# Shaping a minibinder against momilactone A synthase

A proline at the start of a helix marks this site on momilactone A synthase, an enzyme from grasses (Poaceae). Its ring offers a nonpolar ledge, flanked by methionine and valine side chains and by loops with exposed backbone groups. A 65-residue minibinder meets this surface with its first and third helices. Every structure and binding outcome here comes from computation, not measurement.

Target sequence: MFTAMQRVLIRSPSSPAAPAASAGRRRRSSSGTAYARCDVTDEAQVAAAVDLAVARHGRLDVVFNNAGIPGELMPTPVSALDLADFDRVMAVNTRAVVAGVKHAARVMVPRRRGSIICTASTAGVIGGVAISHYSVSKAAVLGLVRAVVGEMAHSGVRVNAISPNYIWTPMAMVSMVALYPGRSVDEHRRIVEDINEMEGATLEAEDVARAAVFLASDETKYVNGHNLVVDGGYTVGKVPNMPAPDGH

Starting binder sequence: MKISLDEFVEMLDYLMSFVAGKDDDLFRYLKDLKEEVLEDPLSEEENVEMAKKTTEMAKEVVRNS

Modelled complex:
């Protein structure tokens, strides 16, 4: 009926700096990165994507489980939640990540090498910042990482999460259009970006990608079972809502 | 903002999930649009305008059901 897409990323263990990685993609033609379009809610398709990566590259070093949907198009009170939507959100945001971890482990554990990265959210860390289905689904991803990390470590495989805050993405635009249909795309972008805390910097999808590269690298060989929160302090530091001090 | 073909197809699938069983005409429209753009992609700028339009259509179906 519908499809959620997931990318499987393959990295050479001895890959050089970023310019060589770009050149490597062009040199390997259009298939240098193992990418397969799949419905992540279909476990057989997730398994096939993992197998394809191994068939093309001889091994799988990194899996980035990054598929997600926000749930309910409009805000819904708890008393009127649609449990069919809950099931759909869990299937994409949580169960698909379980399938991604399962099938990554299947090929990484025998080789005693790998890095599995799961995208969660600040909505899985604190309450009240997203609708309940989404928040539950992302908290469950954090629970999954904790549940499997010990077993995976004993097999030489790391499992970590990244929890970003609000990023201006196409799915964020869908949410903003639903909430504020009379506003321009630029106005929608500003609403999303103004949620974040850092003065002089905008949180972007590339910041999440850089965090994923860091967690994939040998520089983080002892970072395991961690939730790397990429939020500019949103979930940890609250300034009281008080007037500025008088006279100074 | 730019929306790639893959991102736009993902958005169409997401919107279809909300209108399935609620508005068969809109569901068919979204399905046909998905098939059309897979064969003959829009520009990334056109994808933004179509995503806005299709989101507004789906919102109205969901609000009325």
């Amino acid at each position: 009926m519908f499809t959620a897409m997931q990318r499987v990323l393959i990295r050479s263990p001895s890959s050089p700096a970023a310019p060589a990685a770009s050149a490597g993609r062009r040199r390997r033609s259009s298939s240098g990165t193992a990418y397969a379009r799949c419905d992540v809610t279909d476990e057989a398709q997730v398994a096939a994507a993992v197998d394809l990566a191994v068939a093309r590259h001889g091994r799988l070093d990194v899996v980035f489980n990054n598929a997600g949907i926000p749930g309910e198009l409009m805000p819904t009170p708890v008393s009127a939640l649609d449990l069919a939507d809950f099931d759909r959100v869990m299937a994409v945001n949580t169960r698909a990540v379980v399938a991604g971890v399962k099938h990554a482990a299947r090929v990484m554990v025998p080789r005693r090498r790998g890095s599995i990265i799961c995208t969660a959210s600040t909505a899985g860390v604190i309450g009240g910042v997203a609708i309940s289905h989404y928040s539950v689904s992302k908290a469950a991803v954090l629970g999954l990482v904790r549940a499997v990390v010990g077993e995976m470590a004993h097999s030489g495989v790391r499992v970590n999460a990244i929890s970003p805050n609000y990023i201006w993405t196409p799915m964020a635009m869908v949410s903003m259009v639903a909430l504020y249909p009379g506003r321009s795309v630029d106005e929608h972008r500003r609403i999303v970006e103004d949620i974040n805390e850092m003065e002089g910097a905008t949180l972007e999808a590339e910041d999440v990608a850089r965090a994923a590269v860091f967690l994939a690298s040998d520089e983080t060989k002892y970072v395991n079972g961690h939730n790397l929160v990429v939020d500019g302090g949103y979930t940890v530091g609250k300034v009281p809502n008080m007037p500025a001090p008088d006279g100074h | 903002m730019k929306i790639s073909l893959d991102e736009f197809v993902e958005m169409l699938d997401y919107l279809m999930s909300f209108v399935a069983g609620k508005d068969d005409d809109l569901f068919r429209y979204l399905k046909d649009l998905k098939e059309e753009v897979l064969e003959d992609p829009l520009s990334e700028e056109e994808n933004v305008e179509m995503a806005k339009k299709t989101t507004e259509m789906a919102k109205e179906v969901v609000r009325n059901s």

The proline, target Pro170, touches binder Met1, Ile3, Glu7 and Met11. Each variant is made from the working design, the best so far, and compared with it. Mutations carry forward only when they improve predicted binding.

## Around the proline and its neighboring loops

In this model, Glu7→Tyr/Leu38→Lys appears to leave the binder worse at binding. Binder Glu7 originally rests against target Pro170, while Leu38, in the binder's second helix, has no steady target contact. The variant cannot be placed reliably, so contacts do not reveal which mutation is responsible.

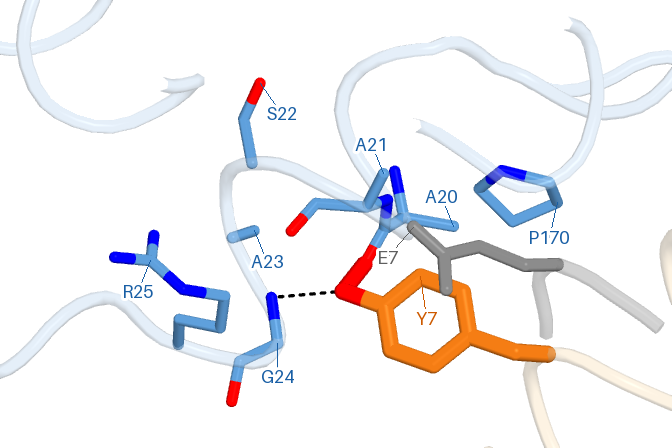
Glu7→Tyr near target Pro170 and Ala20 to Arg25, with the old side chain gray, the new one orange and target residues blue. The close-ups each come from a single predicted structure, whose polar contacts are dashed; the description keeps to bonds found in a majority of the models.

Bearing Lys59→Leu/Arg63→Met, the binder is predicted to bind with about the same strength. In its third helix, Leu59 keeps contact with target Met74 and Ala178 and adds Pro181, but loses lysine's hydrogen bond to the Ala178 backbone. Binder Met63 reaches target Met74, where arginine had no steady partner. Losses elsewhere, including binder Thr55 against target Ala178, may offset these gains.

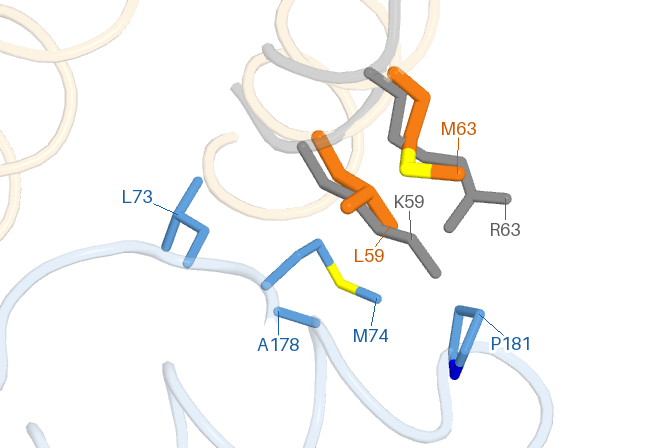
Lys59→Leu/Arg63→Met beside target Met74, Ala178 and Pro181.

The modelled grip of the Tyr14→Phe variant neither tightens nor loosens appreciably. Removing the hydroxyl from this first-helix residue costs a hydrogen bond to the target Gly71 backbone. The ring still lies against target Ile69, Pro70, Met171 and Val174 and now also meets Gly71 and Leu73, suggesting that packing matters more than the hydroxyl.

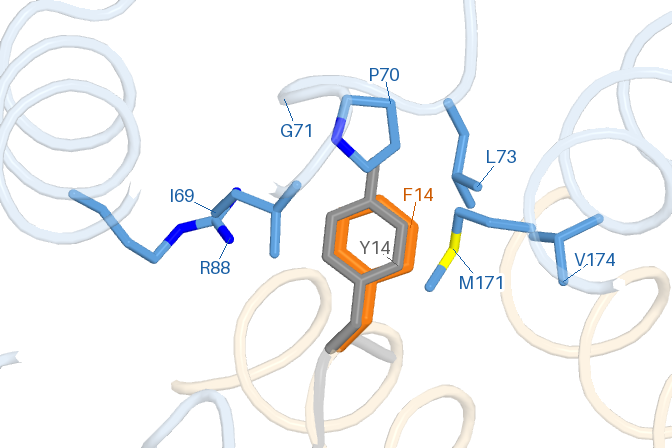
Tyr14→Phe among target Ile69, Pro70, Gly71, Leu73, Met171 and Val174.

For Ser17→Lys/Lys52→Arg, predicted binding moves downward. Beforehand, binder Ser17 touches target Phe2 and hydrogen-bonds to Arg88, while binder Lys52 meets target Val177 and bonds to the Arg183 backbone. Lysine might be repelled by target Arg88, but the variant's placement is uncertain and neither mutation is tested alone.

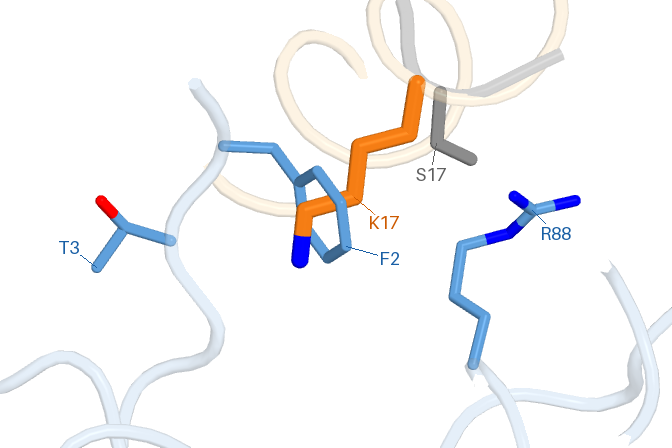
Ser17→Lys, laid onto the earlier design's pose, near target Phe2, Thr3 and Arg88.

Asp6→Leu appears to leave the modelled binder no better or worse at binding. Leucine still touches target Arg37 but cannot form aspartate's salt bridge, and binder Glu7 loses contact with target Pro170. The charge pair seems dispensable here. The starting sequence remains the working design.

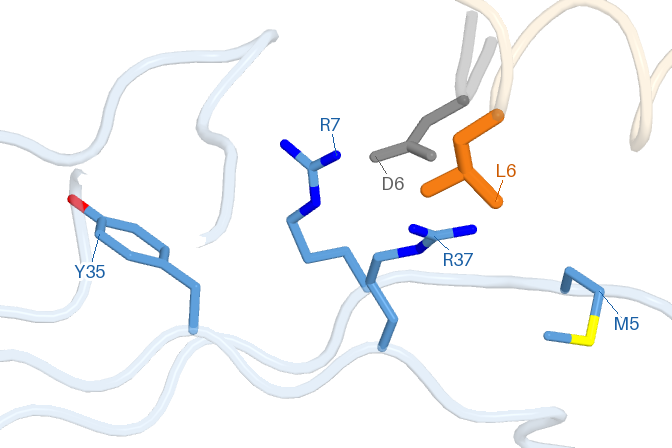
Asp6→Leu beside target Met5, Arg7, Tyr35 and Arg37.

## Along the face of the first helix

With Phe18→Asn, the binder is predicted to bind more strongly. Phenylalanine lies against target Gly71 and Glu72, whereas asparagine touches target Leu73 and hydrogen-bonds to its backbone. Binder Tyr14 also gains a bond to that backbone and packing against target Gly71 and Leu73, while leaving Ile69. A small amide plausibly suits this loop's exposed peptide groups better than a nonpolar ring does. Asn18 enters the working design.

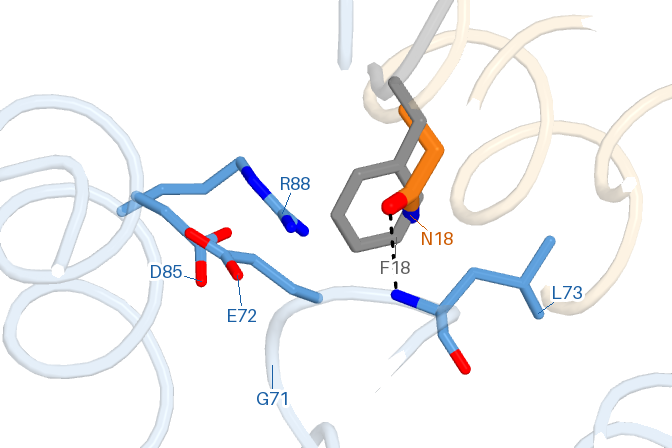
Phe18→Asn beside target Gly71, Glu72 and Leu73.

The computed grip of the Met11→Tyr variant loosens sharply. Binder Met11 sits against target Val174, and with tyrosine no dependable arrangement of the complex emerges. A rigid, hydroxyl-bearing ring may be too bulky for the space that flexible methionine fills.

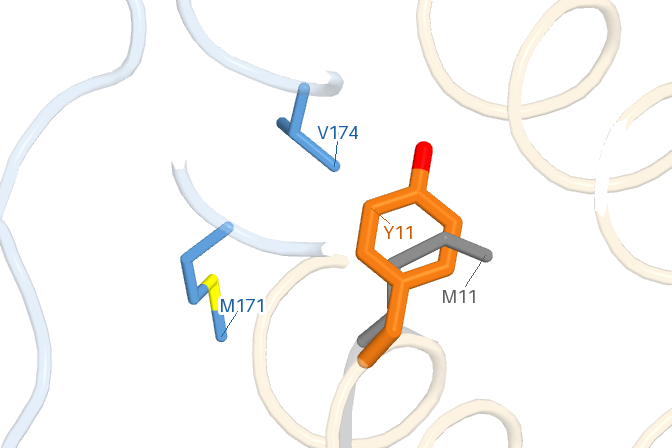
Met11→Tyr beside target Met171 and Val174.

With Asn18→Leu, the predicted direction of binding is downward. Leucine is close to asparagine in size, but its side chain cannot hydrogen-bond to the target Leu73 backbone. Its contacts are uncertain, yet both leucine and phenylalanine trail asparagine, which suggests that polarity matters here.

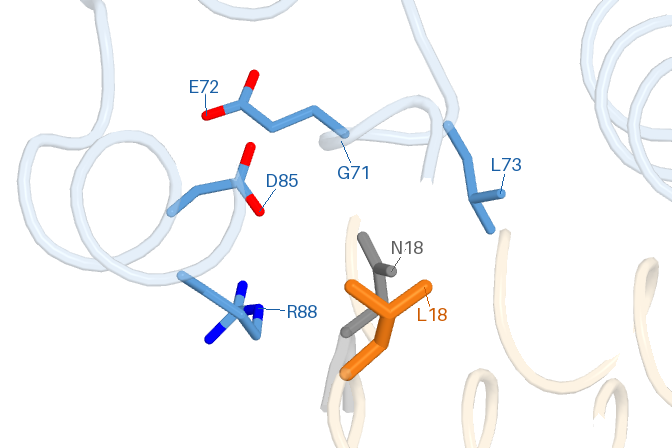
Asn18→Leu beside target Gly71, Glu72 and Leu73.

In the model, Ser17→Asp leaves binding about where it was. Both side chains touch target Phe2 and Arg88. Although aspartate brings a negative charge near the arginine, no salt bridge appears, and the working design keeps serine.

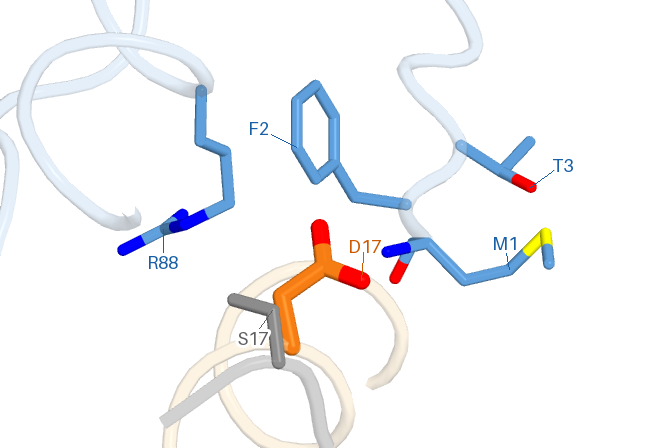
Ser17→Asp near target Phe2, Thr3 and Arg88.

Carrying Met16→Trp, the binder is expected to bind with much the same strength. Binder Met16 rests against target Phe2, whereas tryptophan only grazes target Met1. The larger ring apparently finds little surface to cover.

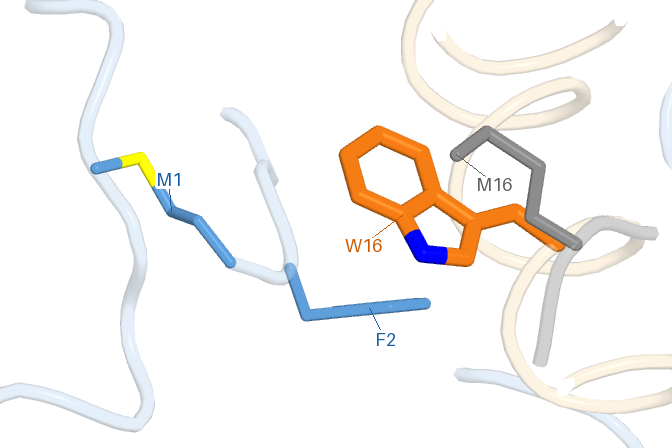
Met16→Trp near target Met1 and Phe2.

The predicted grip of the Met11→Ile/Ser17→Ala variant tightens greatly. Binder Ile11 retains methionine's contact with target Val174 and adds Pro170, while binder Ala17 keeps target Arg88 and releases Phe2. The gain comes despite the loss of binder Asp6's salt bridge to target Arg7 and binder Val48's contact with target Met173. Compact, branched isoleucine may fit the nonpolar ledge, and alanine may steady the helix, but this variant cannot separate their effects. Both mutations carry forward.

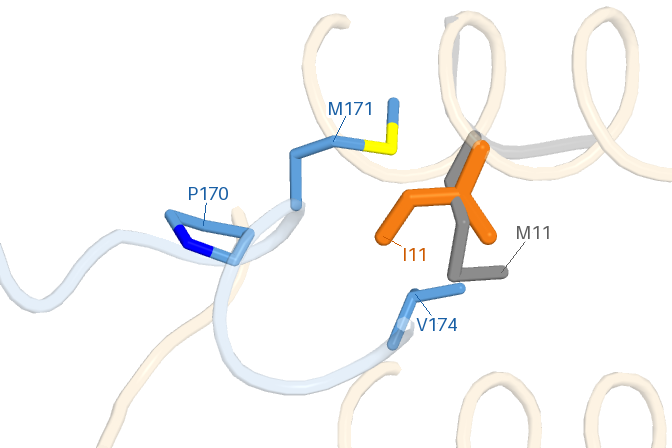
Met11→Ile beside target Pro170, Met171 and Val174.

## Near the target's amino terminus

Phe27→Val appears to make the modelled binder neither better nor worse at binding. This position lies in the second helix, and neither side chain holds a lasting contact with the target, consistent with a place outside the interface.

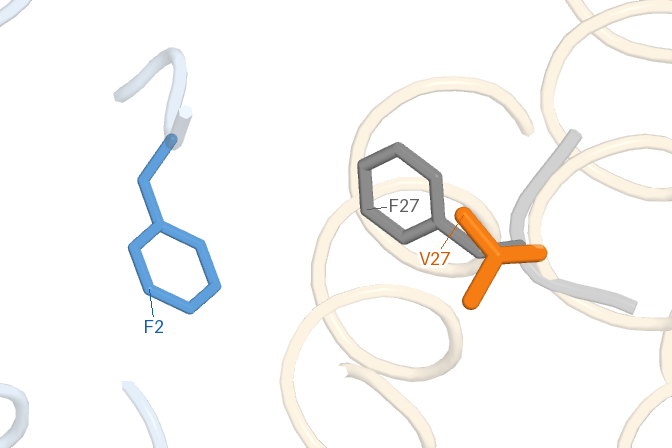
Phe27→Val shown with target Phe2.

Bearing Met16→Leu, the binder has essentially unchanged predicted affinity. Leucine gives up methionine's contact with target Phe2 and finds no steady replacement. Together with the tryptophan variant, this suggests that the contact contributes little.

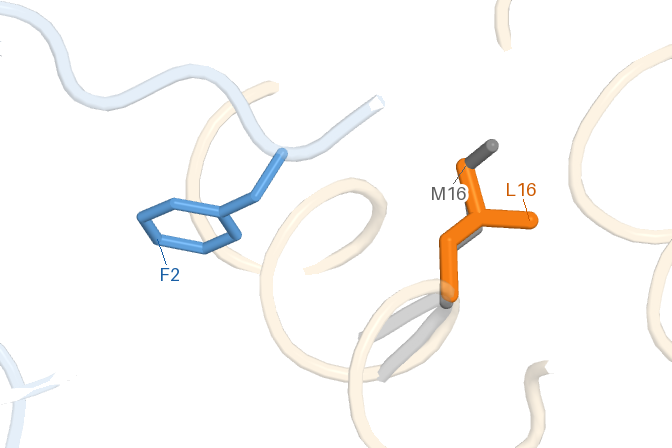
Met16→Leu shown with target Phe2.

## The third helix and the adjoining first-helix face

The modelled grip of the Lys59→Ala variant tightens. Alanine still touches target Ala178, but gives up lysine's hydrogen bond to that residue's backbone and its contact with target Met74. Binder Arg63 now bonds to the same backbone. A short side chain may make room for the arginine, an exchange unavailable to Lys59→Leu/Arg63→Met, which removes it. Ala59 joins the working design.

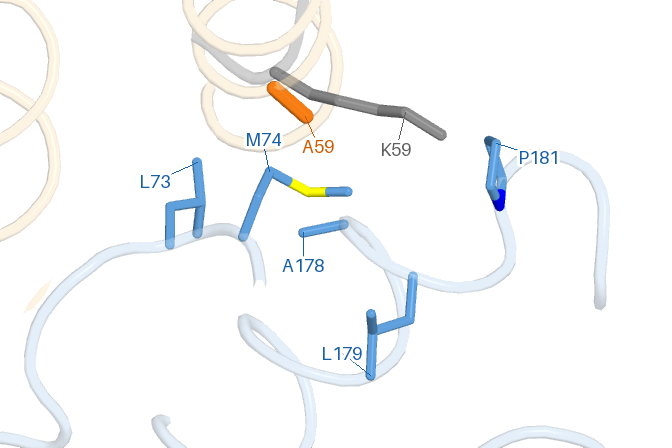
Lys59→Ala near target Met74, Ala178 and Pro181.

For Tyr14→Phe/Lys31→Gln, predicted binding stays roughly level. Phenylalanine loses the hydrogen bonds to the target Gly71 and Leu73 backbones but preserves the ring's packing against those residues, Pro70, Met171 and Val174. Binder position 31, in the second helix, has no steady target partner before or after. Again, the hydroxyl seems optional.

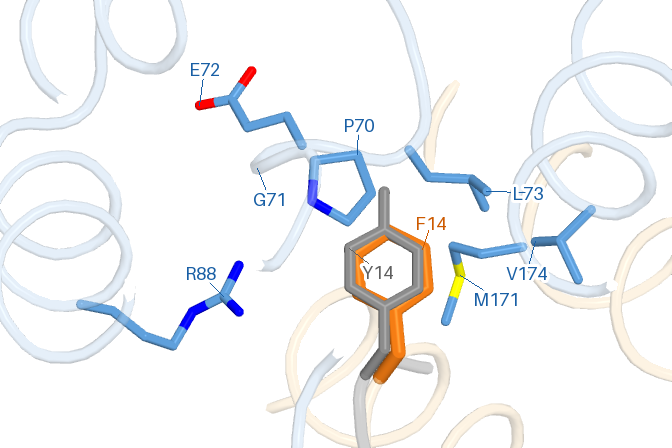
Tyr14→Phe among target Pro70, Gly71, Leu73, Met171 and Val174.

In this model, Ile3→Val/Tyr14→Lys leaves the binder far worse at binding. Beforehand, Ile3 in the binder's opening loop touches target Pro170, and binder Tyr14 spans the target's Pro70 loop and Val174 helix. Replacing that ring with a charged chain could disrupt the packing. However, the variant has no trustworthy placement, and the shorter valine may share the blame.

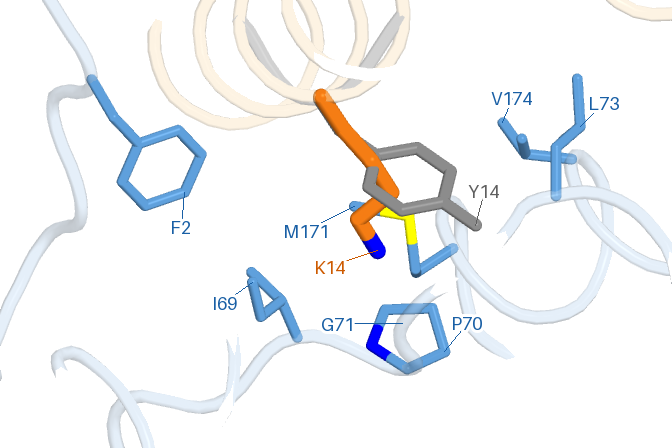
Tyr14→Lys, laid onto the earlier design's pose, among target Pro70, Gly71, Leu73, Met171 and Val174.

With Ala17→Asp, the binder is predicted to bind about as strongly as before. Both residues touch target Arg88, and alanine stays. Aspartate has now matched both serine and alanine, which points indirectly to Ile11 in the earlier paired gain, although that mutation is never tested alone.

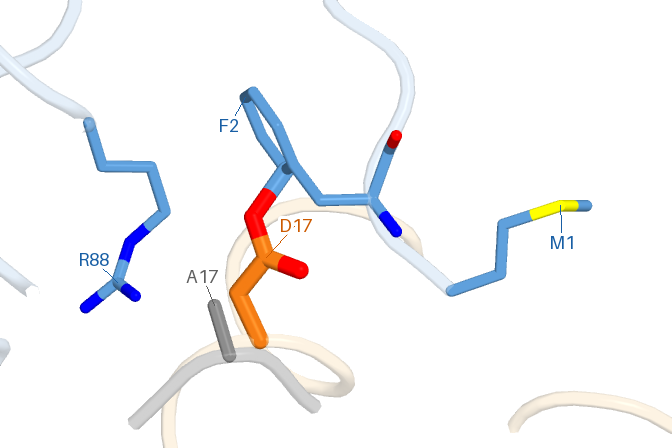
Ala17→Asp near target Met1, Phe2 and Arg88.

## The interface as a whole

The best design carries Met11→Ile/Ser17→Ala/Phe18→Asn/Lys59→Ala. Its complex is modelled with confidence, and its predicted binding is far better than that of the start.

Final binder sequence: MKISLDEFVEILDYLMANVAGKDDDLFRYLKDLKEEVLEDPLSEEENVEMAKKTTEMAAEVVRNS

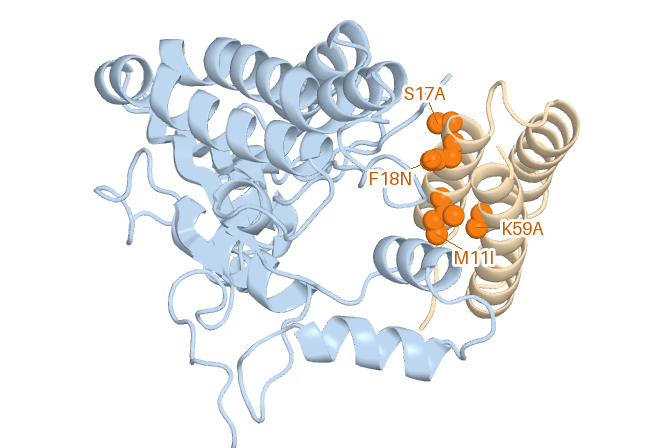
The whole final complex, with the target pale blue, the binder pale orange and side chains that differ from the start as orange spheres.

The predictions favor a closely fitted nonpolar center. At binder position 11, they point to isoleucine against target Pro170 and Val174. At binder position 14, either tyrosine or phenylalanine bridges the target's loop and helix. Beside this center, they favor binder Asn18 for its bond to the target Leu73 backbone, and a small Ala59 with Arg63 available to bond to the target Ala178 backbone. Binder Met1, Ile3, Lys52, Thr55 and Glu56 extend the contact along the target helix, though their individual preferences remain unresolved.

Binder positions 6, 16 and 27 tolerate the replacements tried, and position 17 accepts serine, alanine or aspartate. The predictions argue against tyrosine at position 11 and against leucine or phenylalanine at 18. On the weaker evidence of paired mutations, they also discourage lysine at 14 or 17 and the combination of tyrosine at 7 with lysine at 38.